# Minibinder replacements against a MULE transposase domain-containing protein

The target is a MULE transposase domain-containing protein from Poaceae, possibly a single domain of it.

Target sequence: MEYDQKKYFIQMFVGLKPLCDGFLAGCRPYLAIDSTHLTGKYRGQLATACAIDGHNWLYPVAYGVIDAETTESWVWFMEKLCEAIGSPPGLAICLDASKGIDTAIEKVFEYAEHRECMRHLVVNFKKKFHGKVFDDHLWPAAYSWTPRAFDYHMAAIEQKRAAAITYLKKYHSRLWSRSKYSCSSKVDYVTNNLAECFNNWIHKHKGLMLFQLMDKIRRKITIKHEKRRRVARKLQG

Starting minibinder: SKRRRIIDMKVTVEDGEITPKMELISPGLTKEEIEVGREVLRNSMEYARKMVEDGFYDFVIKPKLIIED

Predicted structure:
């Protein structure tokens, strides 16, 4: 059956003051930002910003819907996020560079450390470069704790194929190696694990209509928020 | 390029009190398109009501409906 041929998109931001305040007060200053495709009548992406709390649990800070993965849509989302949490000192943001959100983060969170997800980097890298030397050295370069170890791995890659180093400098200029991260966030993740955890957390609900999905996300967040408040009350006595 | 029509909306919650707003940004919106906007606003208000029941008394939801031919 052919319904109307119009395309409907929604932008929506949900930033809850208790969650934003809890992030500022009790979470490491680290955000994993990602999106996932929506299904149904309204086209767009579910956008999420997730942190990690003091117990190393997934902490959803904000979520919303953007109409498309464009610079304009991501700027809108980031501006709403910045209104809710400000620019906390030492903030690091992890993203998938292939989703085009890096320009929006540079504009809105100018002083945050911008990290690229290594898993997505490796996928893109392996489309162009094949061989054992890359398997042996690329992940170890990302996981290196010191610049000297990083330089060793990068030199091994360069000796085999200098073009691979040129590619990395040109297309993956964001921070992707632990050895280059500042210590201020106290988070050393090289992949966007938190965003992946959130997407898995909601995976079985992605087939729902938009507002049913939003309702399921609300309920999951409310349950976690109540659990955290009970734990915090115990610790304070 | 295709013509985009926009309906802007806002649901403000202050101390648990929910205040809706709808603004027809684009000219030439049909009655059907406006009714889709009203549906989005109603669903956003219901979502806000549920958030208030859960103990979230201060927040804003900013839906924007964008329509392309």
């Amino acid at each position: 059956m052919e319904y109307d041929q119009k395309k409907y998109f929604i932008q929506m931001f949900v930033g809850l003051k208790p969650l934003c305040d809890g992030f500022l007060a009790g979470c490491r200053p680290y955000l994993a930002i990602d999106s996932t495709h929506l299904t149904g009548k309204y086209r767009g992406q579910l956008a999420t910003a997730c942190a990690i709390d003091g117990h190393n649990w997934l902490y959803p800070v904000a979520y919303g819907v953007i109409d498309a993965e464009t610079t304009e849509s991501w700027v809108w989302f980031m501006e709403k996020l910045c209104e809710a949490i400000g620019s906390p000192p030492g903030l690091a943001i992890c993203l998938d560079a292939s989703k085009g959100i890096d320009t929006a983060i540079e504009k809105v969170f100018e002083y945050a450390e911008h990290r690229e997800c290594m898993r997505h980097l490796v996928v893109n890298f392996k489309k162009k470069f094949h061989g054992k030397v890359f398997d042996d050295h690329l992940w170890p370069a990302a996981y290196s704790w010191t610049p000297r170890a990083f330089d060793y791995h990068m030199a091994a890659i360069e000796q085999k194929r200098a073009a691979a180093i040129t590619y990395l400098k040109k297309y993956h200029s964001r921070l992707w190696s632990r050895s280059k991260y500042s210590c201020s966030s106290k988070v050393d993740y090289v992949t966007n694990n938190l965003a992946e955890c959130f997407n898995n957390w909601i995976h079985k609900h992605k087939g729902l209509m938009l507002f049913q999905l939003m309702d399921k996300i609300r309920r999951k967040i409310t349950i976690k928020h109540e659990k955290r408040r009970r734990v915090a009350r115990k610790l304070q006595g | 390029s295709k013509r985009r029509r926009i309906i802007d909306m806002k649901v403000t919650v202050e101390d648990g009190e929910i205040t809706p707003k709808m603004e027809l940004i684009s000219p030439g919106l049909t009655k059907e398109e406006i009714e889709v906007g009203r549906e989005v606003l109603r669903n956003s208000m219901e979502y806000a009501r549920k958030m208030v029941e859960d103990g979230f008394y201060d927040f804003v939801i900013k839906p924007k409906l964008i329509i392309e031919d």

All structures and effects on binding described here come from computation, not experiment.

## 1. Candidate I61K

The predicted verdict on I61K is strongly detrimental. In the starting design, which is the first working design, I61 lies in the binder's third strand and rests against target M12. With lysine there, the complex cannot be modelled reliably. A charge is probably poorly tolerated at this nonpolar contact.

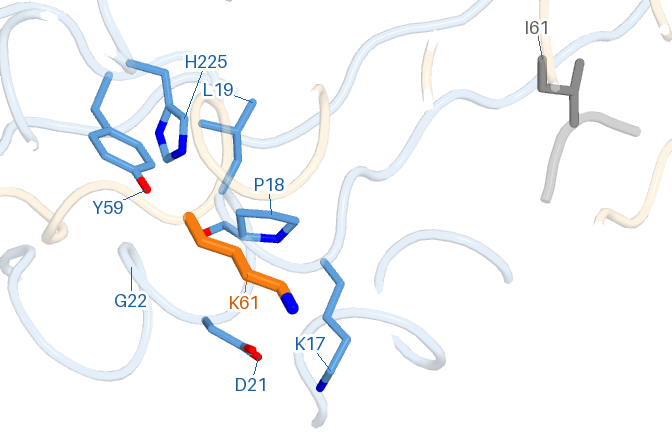
I61K in superposition near target K17, P18 and L19, with the old side chain gray, the new one orange and target residues blue. In every panel, a dashed line is a polar contact in that particular model; some don't hold up in repeat predictions, and the text doesn't count them.

## 2. Candidate V40K

Against the target, V40K is predicted to perform far worse than the working design. Binder V40, in the first helix, sits against target I10 and Y42, and the lysine variant finds no dependable binding arrangement. A long, charged side chain likely fits badly where a compact hydrophobic one sat.

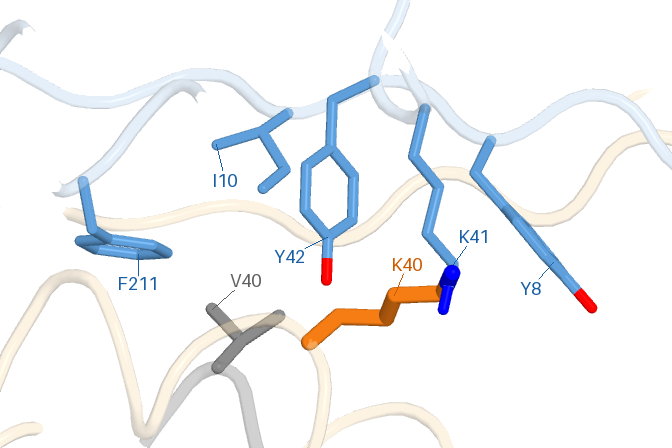
V40K in superposition near target Y8, I10, Y42 and F211.

## 3. Candidate P27D

Compared with the working design, P27D is predicted to bind better. Neither residue makes a lasting target contact from this binder loop. Elsewhere, binder E33 gains contact with target Y8 but loses its salt bridge to target K6, binder E39 reaches target M1, and binder R5 is no longer close to the like-charged target K6. The effect seems indirect, perhaps through a change in loop shape. P27D enters the working design.

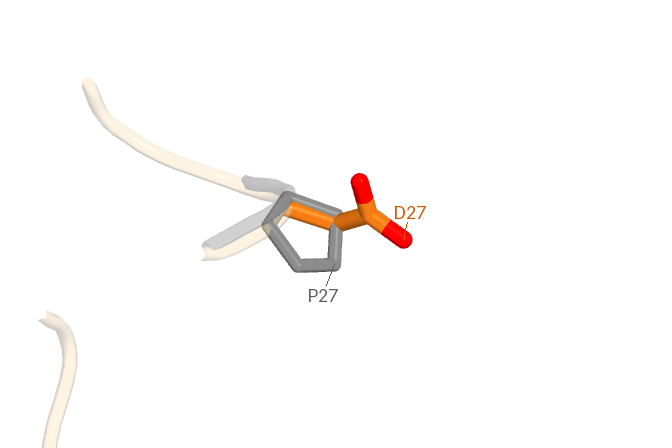
P27D in superposition, with no target residue near enough to be drawn.

## 4. Candidate L65H

L65H amounts to a large predicted loss for binding. Binder L65, in the third strand, leans on target Y8, whereas the histidine variant yields no trustworthy model of the complex. A rigid, polar ring is presumably a poor substitute for leucine's branched hydrocarbon.

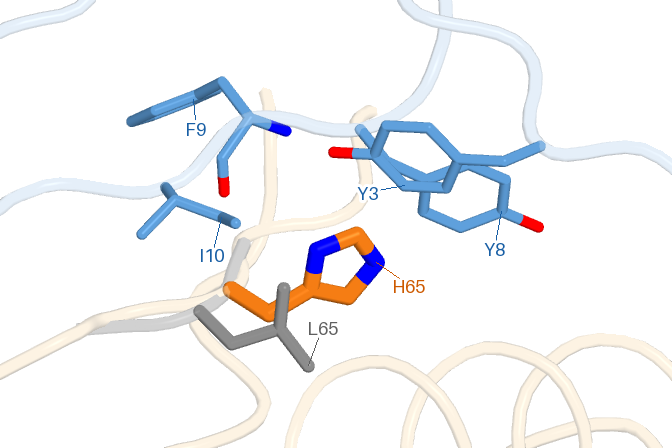
L65H with target Y3, Y8, F9 and I10.

## 5. Candidate M51D

For M51D, the predicted strength of binding shrinks sharply. Binder M51, in the first helix, lies against target L16 and R218, and the aspartate variant has no convincing placement on the target. Although an acid might pair with that arginine, the site appears to need methionine's nonpolar reach. Nearby target D215 may also repel the new charge.

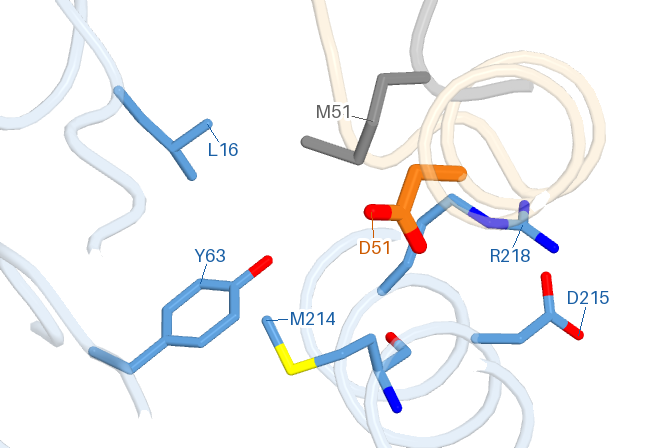
M51D in superposition near target L16, M214, D215 and R218.

## 6. Candidate D58N

Taken alone, D58N is expected to bind more tightly than the working design. In the binder's third strand, both aspartate and asparagine touch target K17 and form a backbone hydrogen bond with it, so the contacts do not explain the gain. The aspartate has no salt bridge to lose, and a neutral amide may be cheaper to shield from water. D58N is carried forward.

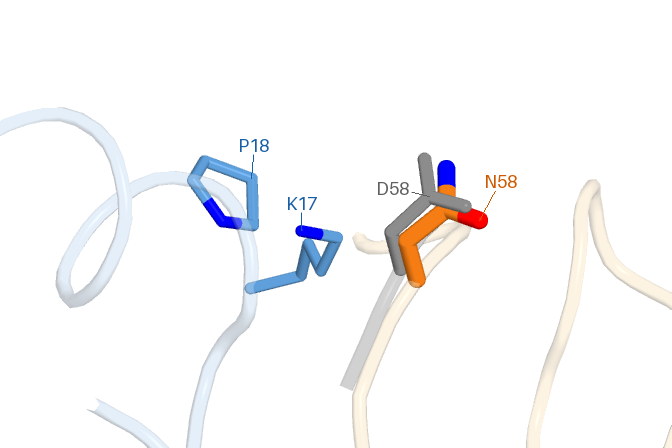
D58N with target K17 and P18.

## 7. Candidate E39F

The computed verdict on E39F is detrimental. Binder E39, in the first helix, touches target M1, and phenylalanine touches both M1 and Y3. Binder E35 also gains contact with target M1, and binder E68 with target F9. These additions do not account for the decline, though the target's N-terminal end may be too exposed to reward a hydrophobic ring.

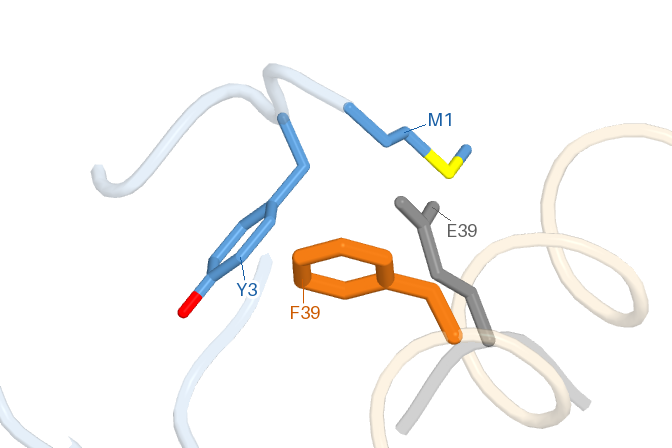
E39F with target M1 and Y3.

## 8. Candidate K62S

Against the target, K62S is predicted to outperform the working design. Binder K62, in the third strand, forms a backbone hydrogen bond with target F13, touches target F13 and K80, and makes a salt bridge with target E83. Serine keeps only the backbone bond and the K80 contact, while binder K10 takes over the bridge to E83.

Binder E33 and R5 also shift from target K7 to K6, and E33 leaves target Y8. A small neutral residue plausibly avoids placing a positive charge beside target K80, at little cost because E83 finds another partner. K62S joins the working design.

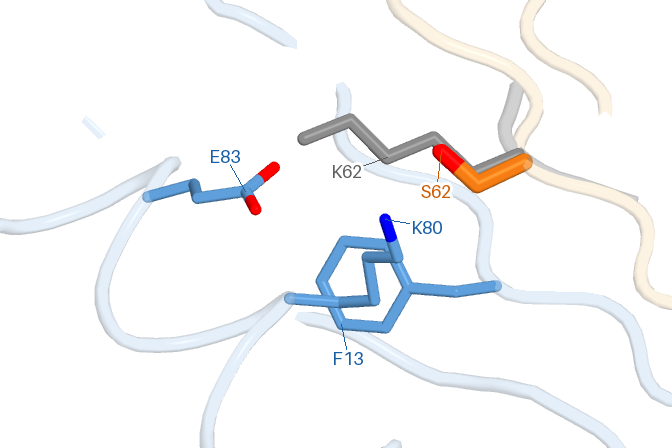
K62S with target F13, K80 and E83.

## 9. Candidate L65Y

Set against the working design, L65Y is predicted to bind far worse. Tyrosine keeps this strand position's contact with target Y8, but binder V36 loses its own. Binder S44 and Y47 leave target F211, and Y47 forms hydrogen bonds with target Y63 and the M214 backbone. Together with L65H, this suggests that a ring here fits poorly between the binder's helix and the target.

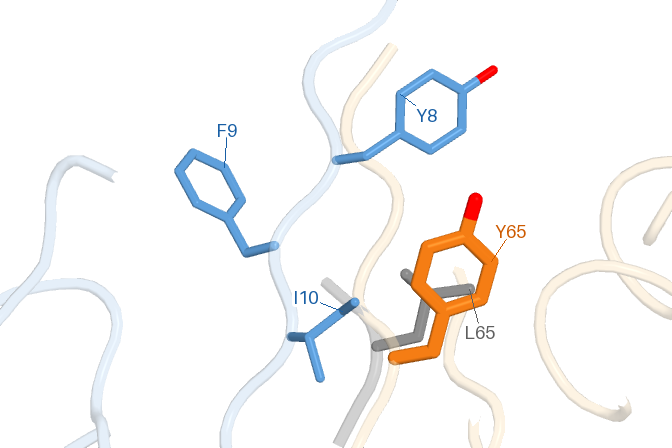
L65Y with target Y8, F9 and I10.

## 10. Candidate V36W

V36W represents a major predicted loss for binding. From the binder's first helix, both valine and tryptophan contact target Y8. However, binder E33 loses its salt bridge to target K6, binder S44 leaves target F211, and binder Y47 again turns toward target Y63 and M214. The bulky indole probably nudges the helix out of position.

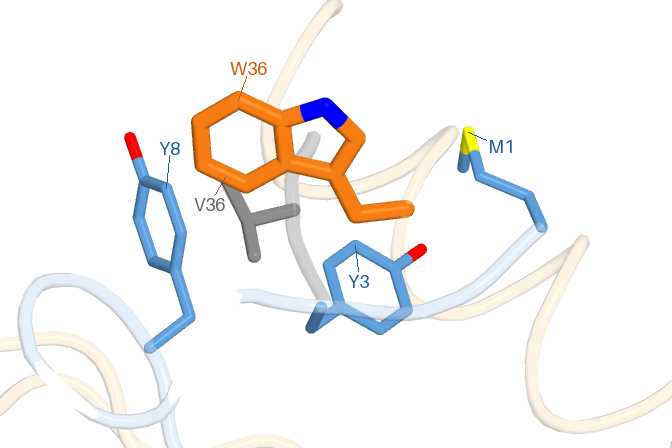
V36W with target M1, Y3 and Y8.

## 11. Candidate D69M

For D69M, the predicted strength of binding persists. Binder D69, the last residue of the chain, only grazes target Q5 and K6, while methionine settles against K6. A contact at a presumably mobile terminus seems to add little, and the aspartate stays.

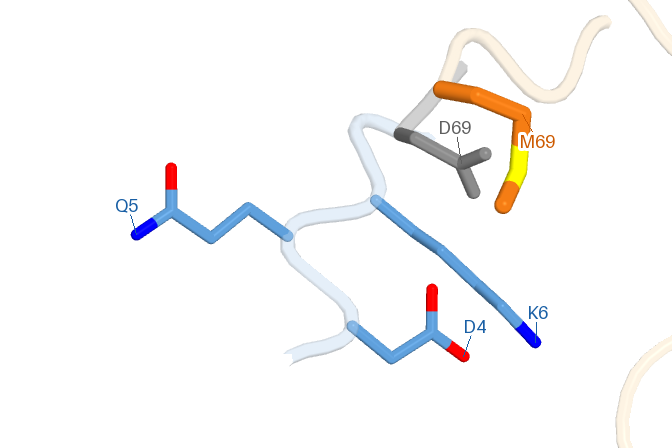
D69M with target D4, Q5 and K6.

## 12. Candidate E33D

On its own, E33D is expected to bind about as tightly as the working design. The shorter acid keeps the salt bridge from the binder's first helix to target K6 and adds a hydrogen bond to target Y8. Binder T30 also gains a hydrogen bond to target K6. The conserved charge seems to matter more than these extra bonds, and glutamate is retained.

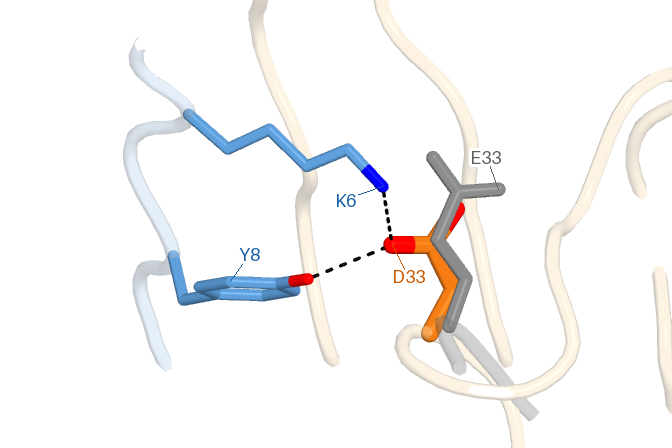
E33D with target K6 and Y8.

## 13. Candidate N43W

The predicted verdict on N43W is detrimental. Binder N43, in the first helix, touches target F211, and tryptophan extends this contact to target M12 and M214. Meanwhile, binder S44 and Y47 lose F211, and Y47 trades its hydrogen bond to the target D215 backbone for bonds to target Y63 and the M214 backbone. The larger side chain appears to win its contacts at its neighbours' expense.

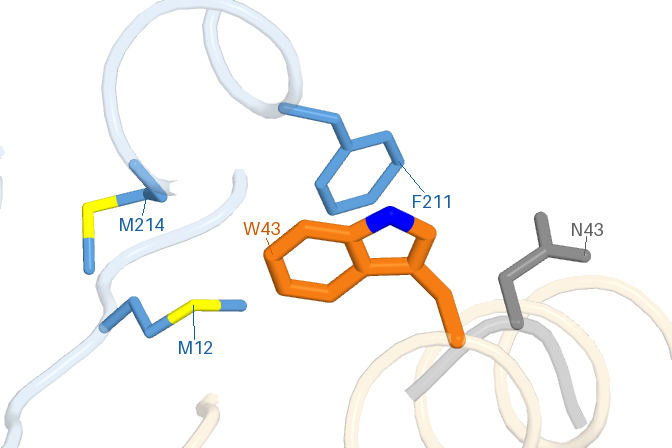
N43W with target M12, F211 and M214.

## 14. Candidate E33M

Against the target, E33M is predicted to fare far worse than the working design. Methionine still touches target K6 but cannot form the salt bridge, and binder D69 pairs with that lysine instead. Farther along the helix, binder Y47 loses its hydrogen bonds to target D215 and R218, gaining one to the target M214 backbone. Since aspartate is tolerated, a negative charge here probably helps seat the helix, although the gain with P27D shows that its partner need not always be target K6.

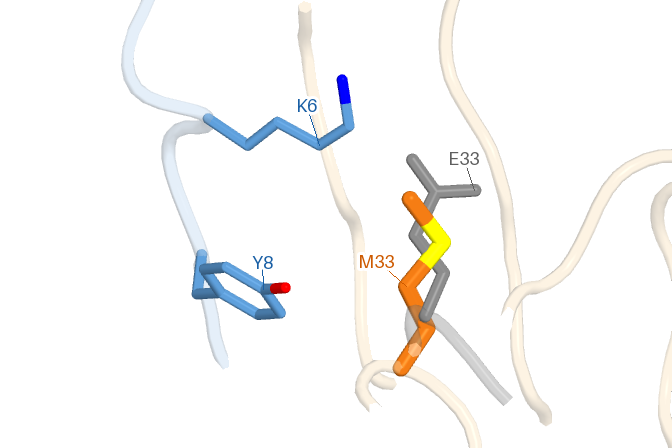
E33M with target K6 and Y8.

## 15. Candidate D69H

Compared with the working design, D69H is predicted to bind equivalently. Histidine rests on target K6, which the terminal aspartate only brushes. Binder Y47 loses its contact with target M214 and its hydrogen bond to target R218 without evident cost. As with D69M, this position appears permissive, and the replacement is not kept.

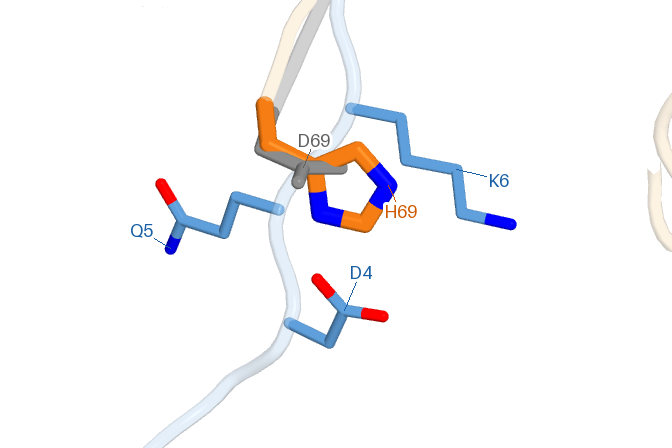
D69H with target D4, Q5 and K6.

## 16. Candidate I66V

I66V has essentially no predicted effect on binding. Valine preserves the backbone hydrogen bond from the binder's third strand to target F9 but gives up isoleucine's contact with target Q11. Binder Y47 again loses its bond to target R218. Both side chains are β-branched and suit a strand, so backbone pairing is likely what counts here. Isoleucine remains.

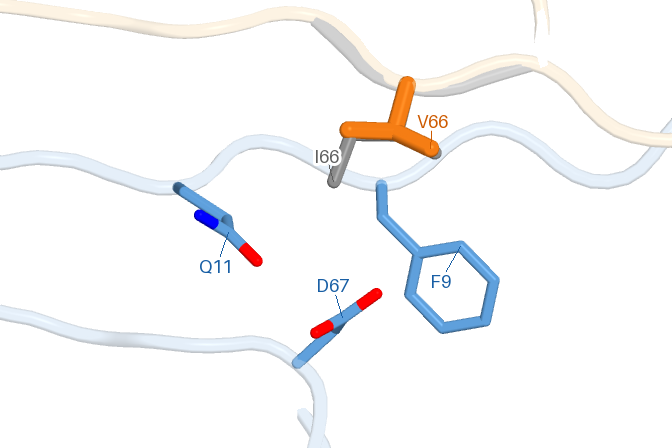
I66V with target F9, Q11 and D67.

## 17. Candidate N58I

For N58I, the predicted strength of binding shrinks. Isoleucine keeps this strand position's backbone hydrogen bond and contact with target K17. Elsewhere, binder E33 and R5 move from target K6 to K7, and binder S44 leaves target F211. The local contacts offer no explanation, but asparagine's advantage over both aspartate and isoleucine suggests a preference for a neutral, polar side chain. N58 stays.

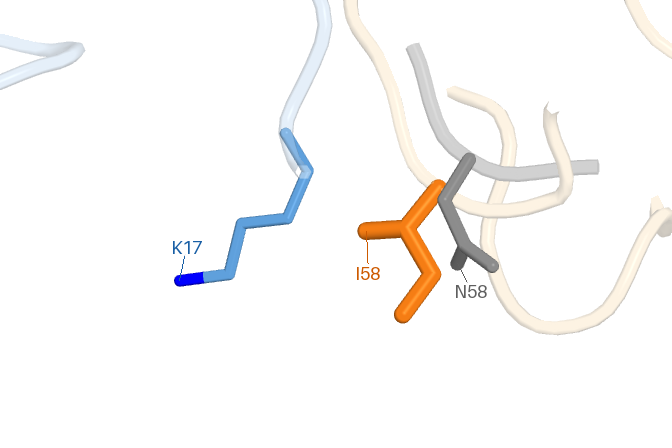
N58I with target K17.

## What the predictions favor

The best design overall combines P27D, D58N and K62S. It is predicted to bind far better than the starting design, and its complex is modelled with confidence.

Final sequence: SKRRRIIDMKVTVEDGEITPKMELISDGLTKEEIEVGREVLRNSMEYARKMVEDGFYNFVISPKLIIED

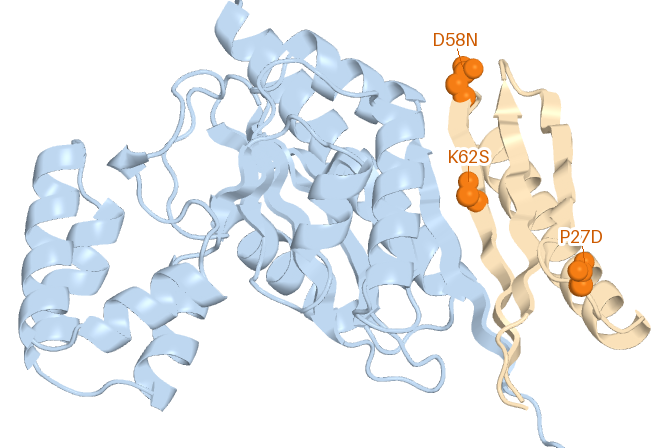
The whole final complex, with the target pale blue, the binder pale orange and the side chains that differ from the start as orange spheres.

The predictions favor a binder that pairs a strand with the target and lays a helix alongside it. Binder residues 58, 60, 62, 64, 66 and 68 form backbone hydrogen bonds with target K17, G15, F13, Q11, F9 and K7, respectively. Between them, hydrophobic side chains cover the target: binder F59 on L16, I61 and P63 on M12, and L65 and I67 on Y8. The models prefer small, neutral, polar residues at binder positions 58 and 62, with binder K10 supplying the salt bridge to target E83.

On the binder's helix, the predictions favor compact hydrophobic residues at 36 and 40, facing target Y8 and I10, a modest side chain at 43 beside target F211, and methionine at 51 against target R218. Either acid serves at binder position 33, near target K6. Binder Y47 and D54 engage the target helix around D215 and R218, though neither is varied here. Away from direct contact, aspartate is preferred to proline at binder position 27, while positions 66 and 69 tolerate the replacements tried.

The changes to avoid in the binder are charges at the nonpolar positions 40, 51 and 61, rings at 36, 39, 43 and 65, and hydrophobic replacements at 33 and 58. Against this target, extra contacts from a larger side chain do not by themselves improve predicted binding.